# Fitting a nanobody to a bacterial transcriptional regulator

How do you cover a greasy patch of protein while satisfying the charges around it? That is the problem posed by this target, a bacterial transcriptional regulator, or possibly one domain of it. Its helices present phenylalanine, leucine and isoleucine side chains close to acidic and basic groups that need either water or a polar partner. Every structure and binding outcome here is a computational prediction, and none comes from an assay.

The target sequence: MVLTRDFKETVKERAARDPAFAKAMLDEAATAFLNGEPHVARLILRDLVNASVGFEALAAQTNRPSKSLHRMLSEKGNPSMDNLAAIFGAVRERLGVSIVAHAVELA

The starting nanobody: EVQLVESGGGLVQPGRSLTLSCAASGFTISNYVMGWYRQAPGKQRELVAAIFSKLINYADSVKGRFTISRDNAKNSIYLQMNSLRPEDTALYYCAAAKYSDDGAYWGQGTQVTVSS

Numbering runs sequentially along each chain, not by an antibody scheme. Each mutant makes one swap in the template, meaning the best design so far, and only an improvement is carried forward.

## 1. F52I

The binder's Phe52, in the CDR2 loop, rests against target Phe7 and Ile44. Would the F52I mutant be predicted to bind better or worse than the template?

Worse. The mutant has no reliable placement on the target, so its contacts cannot be read. Possibly the smaller, branched isoleucine cannot replace a flat ring beside Phe7.

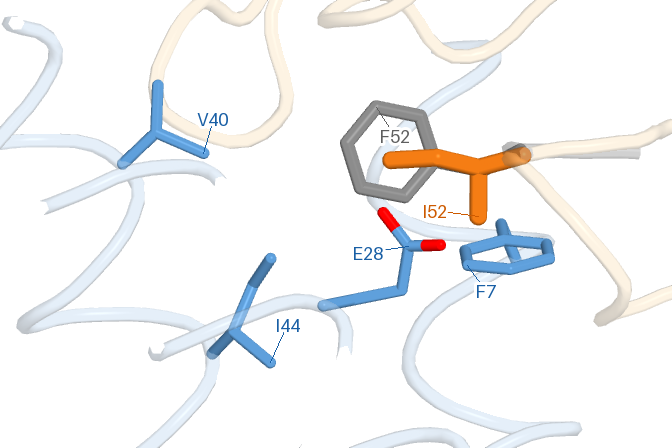
F52I, with the old side chain gray, the new one orange, and target Phe7, Glu28, Val40 and Ile44 blue. In every panel, a dashed line is a polar contact in that particular model; the discussion ignores those that don't recur across predictions.

## 2. D101Q

In the binder's CDR3, Asp101 hydrogen-bonds through its backbone to target Thr4. Following D101Q, how does predicted binding compare with the template's?

It is comparable, and Asp101 stays. Glutamine makes the same backbone bond, which probably explains why losing the side chain's charge matters little.

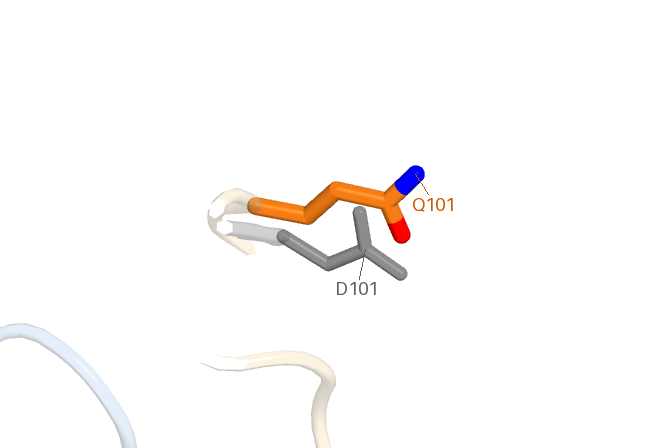
D101Q, with no target residue near enough to be drawn.

## 3. S100E

Next door in CDR3, Ser100 only grazes target His39, Leu43 and Glu75. Could S100E cost the binder some of its modelled grip?

No, the predicted grip stays about as before, and the template is unchanged. The longer glutamate settles against Leu43, but the cost of bringing a charge near a hydrophobic side chain may cancel that gain.

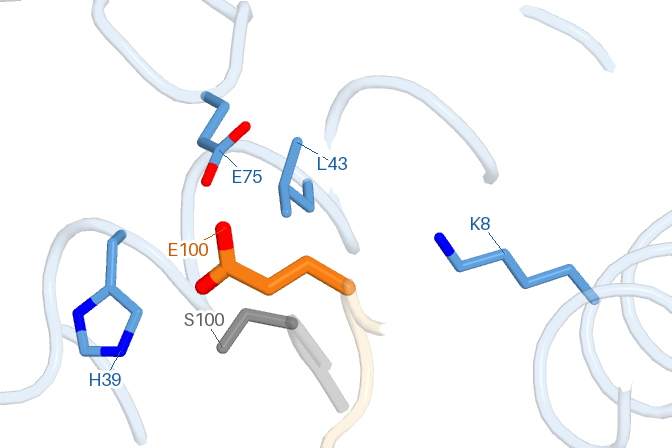
S100E beside target Lys8, His39, Leu43 and Glu75.

## 4. Y99I

Tyr99 of CDR3 lies against target Phe7, Lys8, Val40, Leu43 and Ile44. It also hydrogen-bonds to Asp47 and, through its backbone, to Lys8. Would you tag the Y99I mutant better, worse or a tie?

Worse, by prediction. No dependable bound arrangement emerges. Isoleucine is hydrophobic but lacks tyrosine's reach and hydroxyl, so it presumably cannot serve both the greasy patch and Asp47.

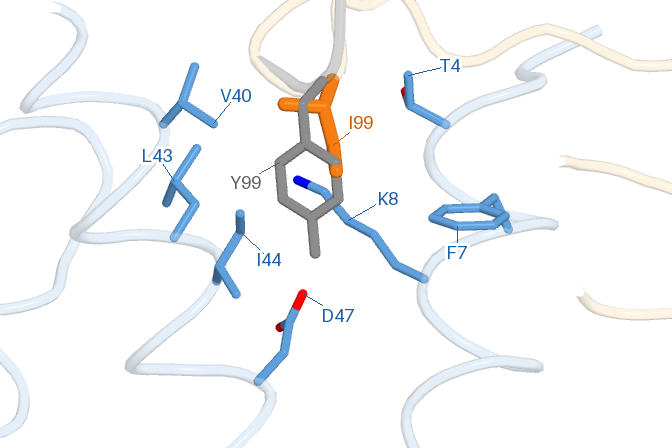
Y99I laid onto the template's pose, among target Thr4, Phe7, Lys8, Val40, Leu43, Ile44 and Asp47.

## 5. S53R

Ser53 in CDR2 touches target Glu28 and hydrogen-bonds to it. Going by predicted binding, is S53R a swap you would regret ordering?

No, modelled binding improves, and this mutant becomes the template. Arg53 still leans on Glu28 and forms a salt bridge with target Glu37, while binder Asn57 gains a hydrogen bond to target Arg14. A long, positive side chain likely suits this acidic edge because it reaches a partner that serine cannot.

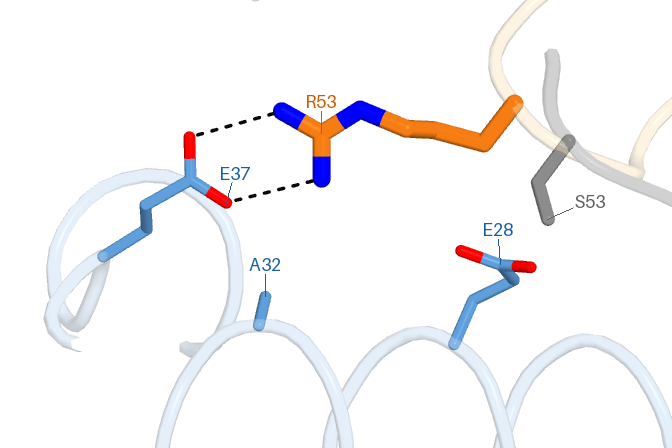
S53R with target Glu28, Ala32 and Glu37.

## 6. A104G

Ala104 in CDR3 makes only glancing contact with target Leu3. Should we expect the A104G mutant to bind better or worse than the template?

Better, the prediction says, so Gly104 is carried forward. It has no lasting target contact, although binder Asn57 gains a hydrogen bond to the backbone of target Thr10. The local contacts do not explain the gain; perhaps glycine lets the loop settle differently.

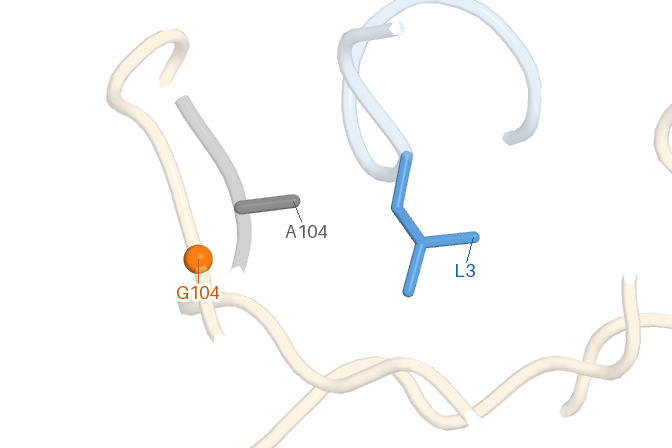
A104G near target Leu3.

## 7. G35A

Gly35 in CDR1 also just brushes target Leu3. After G35A adds a methyl group, how does the mutant compare with the template?

It is predicted to bind comparably, so Gly35 remains. Alanine touches Leu3 just as lightly, suggesting that a methyl fits here without burying anything useful.

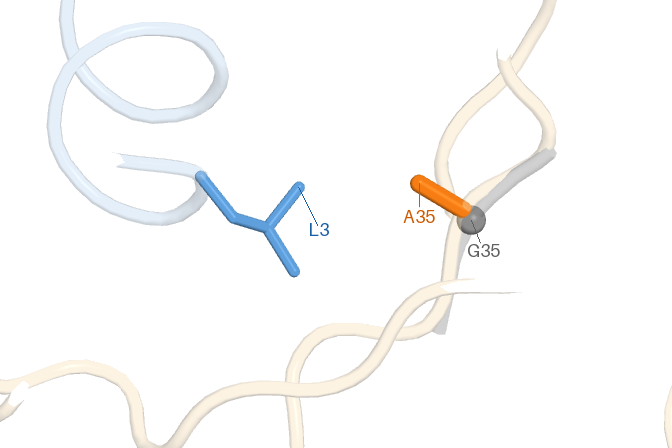
G35A near target Leu3.

## 8. K98H

The backbone of Lys98, in CDR3, hydrogen-bonds to target Thr4. Could K98H weaken the binder's computed grip?

Yes, the predicted grip loosens, and lysine stays. Histidine keeps the backbone bond, so the contacts leave this loss unexplained. A side chain can apparently matter even when the contact runs through the backbone, perhaps by shaping its loop.

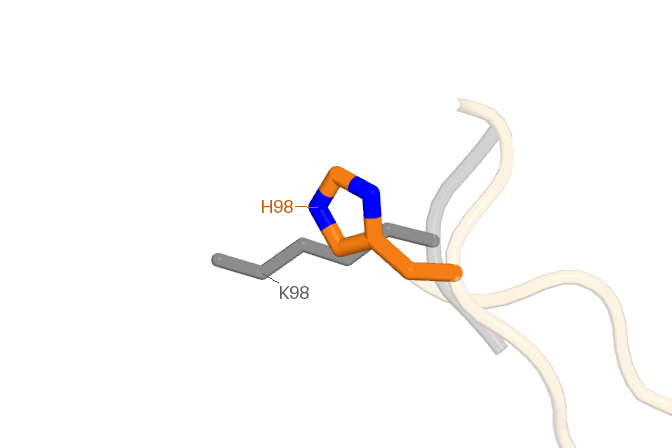
K98H, with no target residue close enough to appear.

## 9. Y99D

In the current template, binder Tyr99 contacts target Phe7, Lys8, Leu43 and Ile44, with hydrogen bonds to Lys8 and Asp47. Is Y99D better, worse or a tie?

Far worse in predicted binding. The mutant cannot be placed on the target with confidence. A reasonable inference is that aspartate gives up the ring's hydrophobic cover while bringing a negative charge toward Asp47.

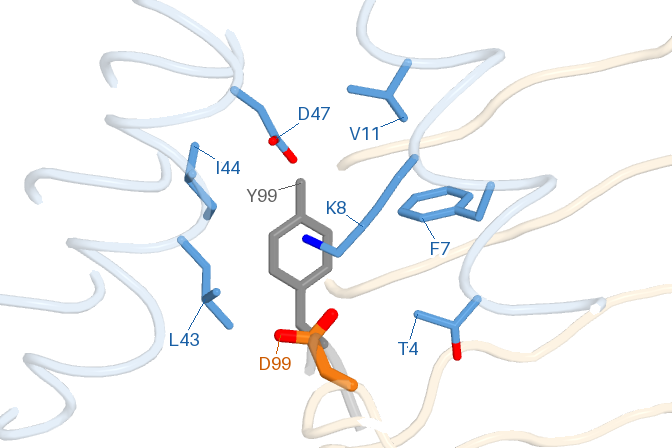
Y99D with target Thr4, Phe7, Lys8, Val11, Leu43, Ile44 and Asp47.

## 10. N57V

Asn57 in CDR2 touches target Thr10 and Arg14 and makes hydrogen bonds to Thr10, including its backbone. Would you regret ordering N57V?

No, predicted binding improves, and Val57 joins the template. It nestles against target Phe7, Thr10, Val11 and Phe21. The bonds to Thr10 disappear, as does a backbone bond from binder Ile56 to target Arg14. Burying this hydrophobic surface seems worth more than those polar contacts, which water can replace.

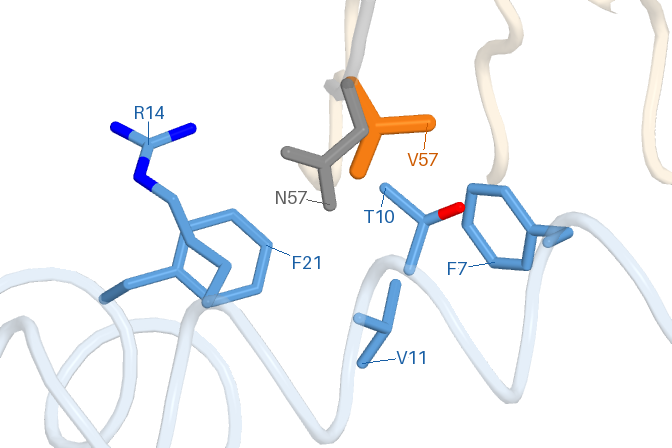
N57V among target Phe7, Thr10, Val11, Arg14 and Phe21.

## 11. L55F

Leu55 in CDR2 sits against target Phe21, Ala24, Met25 and Glu28. Would the L55F mutant be expected to bind better or worse?

Worse, as computed, so leucine stays. The ring touches the same residues, and binder Arg53 gains packing and a salt bridge with Glu28. However, binder Lys54 loses its backbone bond to Glu28, and binder Val57 leaves target Val11. The bulkier ring probably nudges the loop out of position.

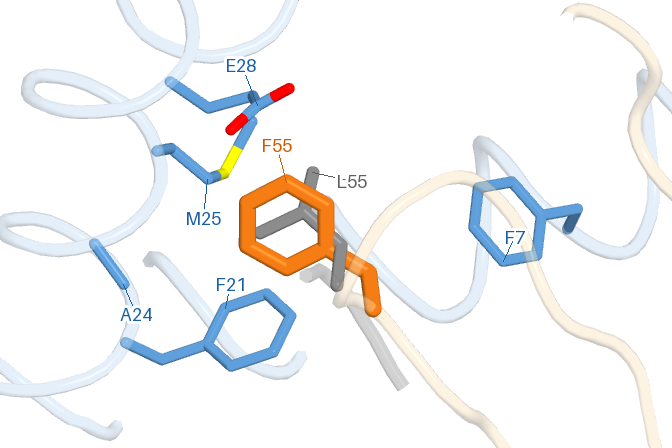
L55F with target Phe7, Phe21, Ala24, Met25 and Glu28.

## 12. F52W

Binder Phe52 now rests on target Phe7 and Val40. Following F52W, how does modelled binding compare with the template's?

The mutant is predicted to bind worse. Tryptophan keeps both contacts and adds target Ile44, and salt bridges link binder Arg53 and Asp60 to target Glu28 and Arg17, respectively. Yet binder Tyr99 loses Ile44, and binder Lys54 loses its backbone bond to Glu28. The larger ring may gain its contact at its neighbours' expense.

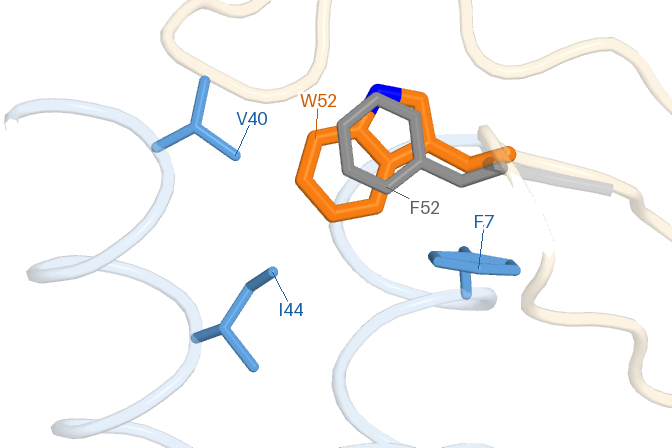
F52W against target Phe7, Val40 and Ile44.

## 13. A50V

Ala50 in CDR2 touches target Phe7. Could A50V cost the binder any of its predicted hold?

Yes, the modelled hold weakens, and alanine stays. Valine still meets Phe7, and binder Phe52 gains target Ile44, but binder Val57 loses Phe7 and framework Leu47 loses target Asp6. The extra bulk seems to act as a wedge in an already close fit.

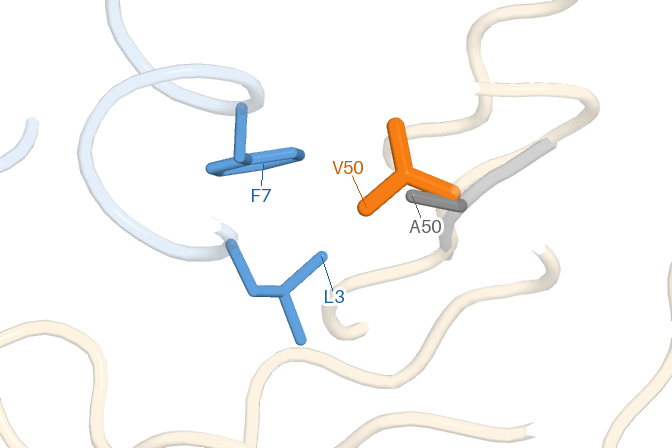
A50V beside target Leu3 and Phe7.

## 14. F52I

With Arg53, Val57 and Gly104 in the template, binder Phe52 contacts target Phe7 and Val40. Which tag fits F52I in this setting: better, worse or tie?

Far worse, by prediction. Isoleucine reaches only Phe7. Binder Leu55 loses target Ala24, and binder Tyr99 loses its backbone bond to target Lys8. New contacts from binder Asp60, Ala95 and Ser100 to target Arg17, Leu3 and Glu75 do not compensate. Since smaller and larger replacements both lose, phenylalanine's shape appears to matter.

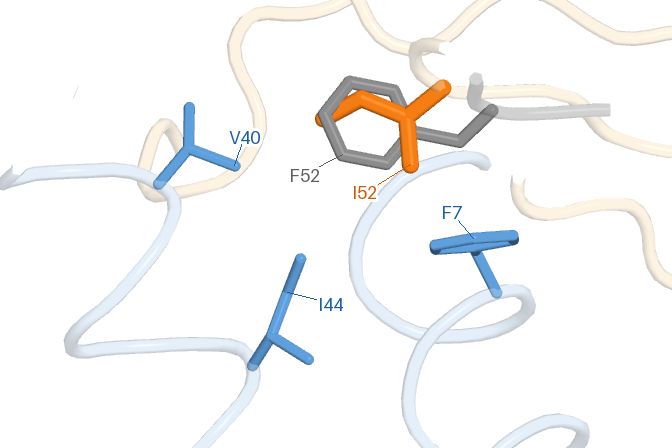
F52I against target Phe7, Val40 and Ile44.

## 15. Y99E

Binder Tyr99 still spans target Phe7, Lys8, Leu43 and Ile44 and hydrogen-bonds to Lys8 and Asp47. Is Y99E an order you would regret?

Probably, since predicted binding is far worse. Glutamate forms a salt bridge with Lys8 and touches Leu43, but it abandons Phe7 and Ile44 and sits near the like charge of Asp47. Binder Lys54 also loses its bond to target Glu28. The salt bridge apparently cannot repay both lost packing and repulsion.

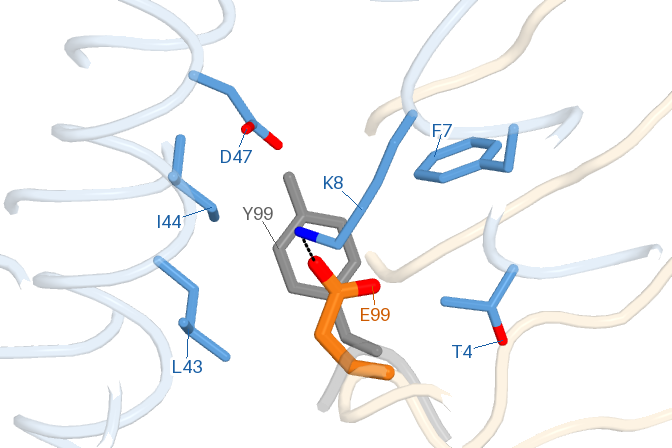
Y99E among target Thr4, Phe7, Lys8, Leu43, Ile44 and Asp47.

## 16. S100T

Binder Ser100 skims target Leu43 and Glu75. Would the S100T mutant be predicted to bind better or worse?

Neither; it comes out about the same, and serine stays. Threonine lies against target His39, Val40 and Leu43. As with glutamate, added contact brings no clear benefit, suggesting that this position contributes little.

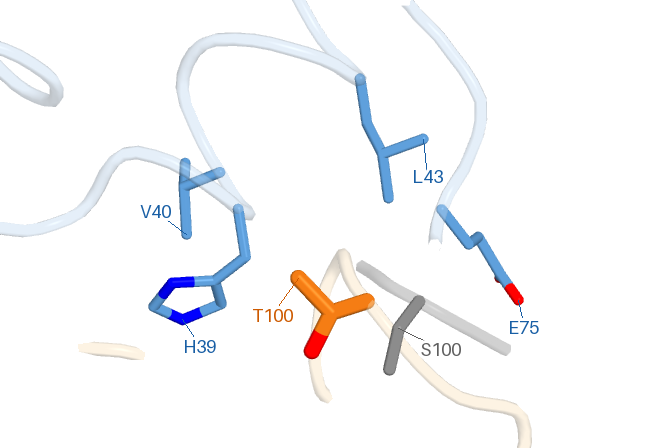
S100T with target His39, Val40, Leu43 and Glu75.

## 17. L55Y

Binder Leu55 contacts target Phe21, Ala24, Met25 and Glu28. After L55Y, how does the mutant measure up to the template?

It is predicted to bind far worse. Tyrosine keeps Met25 and Glu28, reaches target Phe7 and hydrogen-bonds to the Met25 backbone, but leaves Phe21 and Ala24. As with L55F, binder Arg53 pairs with Glu28 while binder Lys54 loses its bond there. A ring seems to fit poorly, and accommodating a hydroxyl may displace it further.

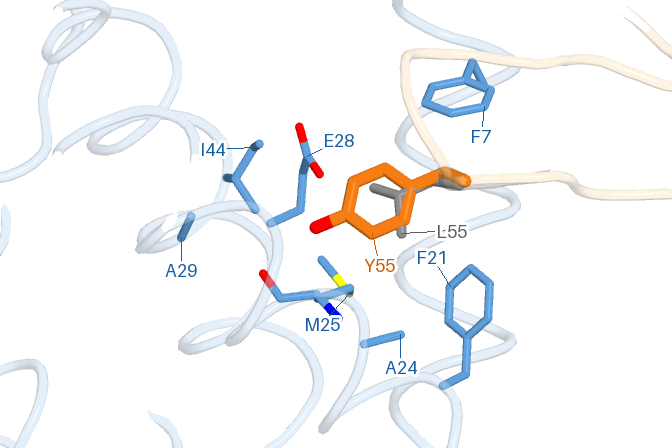
L55Y with target Phe7, Phe21, Ala24, Met25, Glu28, Ala29 and Ile44.

## 18. V33I

Val33 in CDR1 rests on target Leu3 and Phe7. Could V33I loosen the binder's modelled grip?

No, the predicted grip tightens, and Ile33 enters the template. It keeps both contacts and adds target Thr4, while binder Arg53 regains packing against target Glu28. The extra carbon probably fills a small gap without crowding its neighbours.

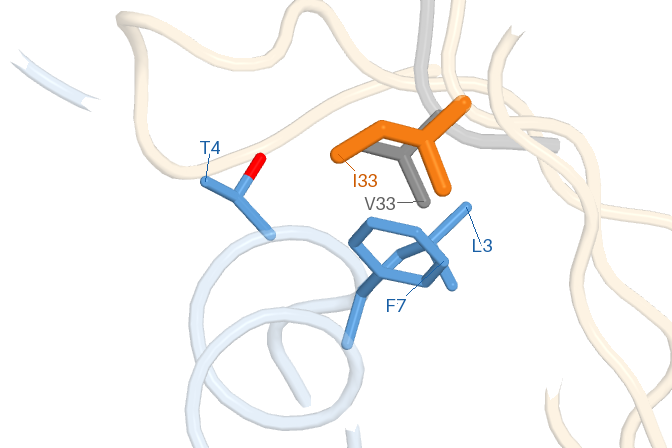
V33I beside target Leu3, Thr4 and Phe7.

## 19. G35R

Binder Gly35 still has only faint contact with target Leu3. Would you call G35R better, worse or a tie?

Far worse in the prediction, so glycine stays. Arginine merely grazes target Phe7. Binder Ile33 loses target Leu3 and Thr4, and framework Tyr37 loses Leu3, although binder Asp60 gains a salt bridge with target Arg17. A space that tolerates alanine likely cannot hold a long, charged side chain without prying the surfaces apart.

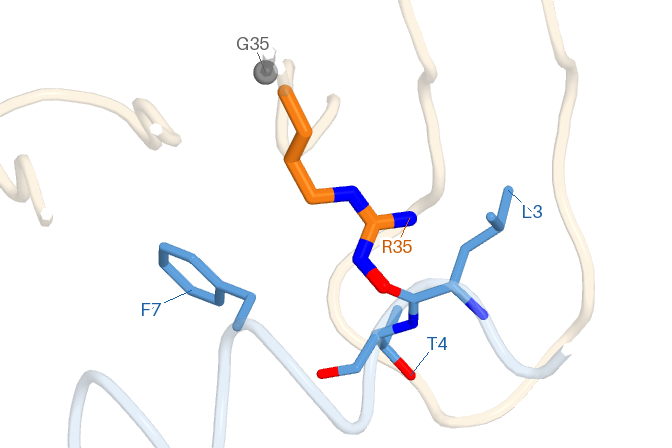
G35R near target Leu3, Thr4 and Phe7.

## The resulting design

The best design carries V33I, S53R, N57V and A104G. It is predicted to bind far better than the starting nanobody, and its interface is modelled with confidence.

Its sequence: EVQLVESGGGLVQPGRSLTLSCAASGFTISNYIMGWYRQAPGKQRELVAAIFRKLIVYADSVKGRFTISRDNAKNSIYLQMNSLRPEDTALYYCAAAKYSDDGGYWGQGTQVTVSS

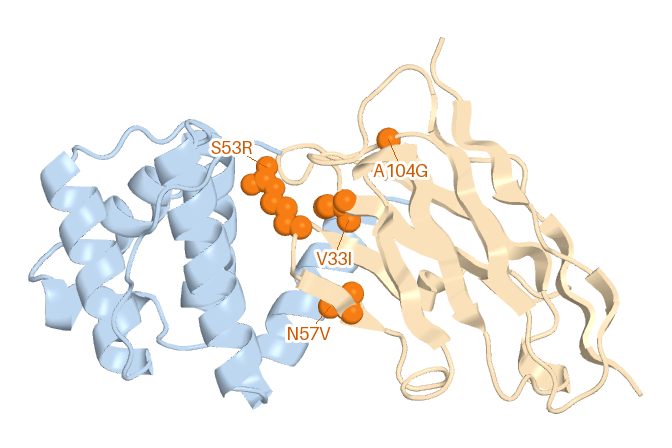
The whole final complex, with the target pale blue, the binder pale orange and the side chains that differ from the start as orange spheres.

## What this target wants from a binder

The predictions favor a closely fitted hydrophobic collar around target Phe7, built from binder Ile33, Ala50, Phe52, Val57 and Tyr99. That means branched aliphatic side chains at 33 and 57, a small one at 50 and phenylalanine at 52. At 99 they favor tyrosine, which combines broad packing with a hydrogen bond to target Asp47. Nearby, binder Leu55 suits the surface around target Phe21 and Ala24 better than either ring tried.

At the edges, the predictions favor arginine at binder position 53, facing target Glu28 and Glu37. They also prefer binder Gly104 and Lys98, for reasons the contacts leave unclear, and are indifferent to the swaps tried at 100 and 101.

They argue against acids at binder position 99, rings at 55, arginine at 35, extra bulk at 50, and either shrinking or enlarging Phe52. Several of those mutants gain a salt bridge and still lose predicted binding, so the designs favored here add contacts while keeping the hydrophobic fit intact.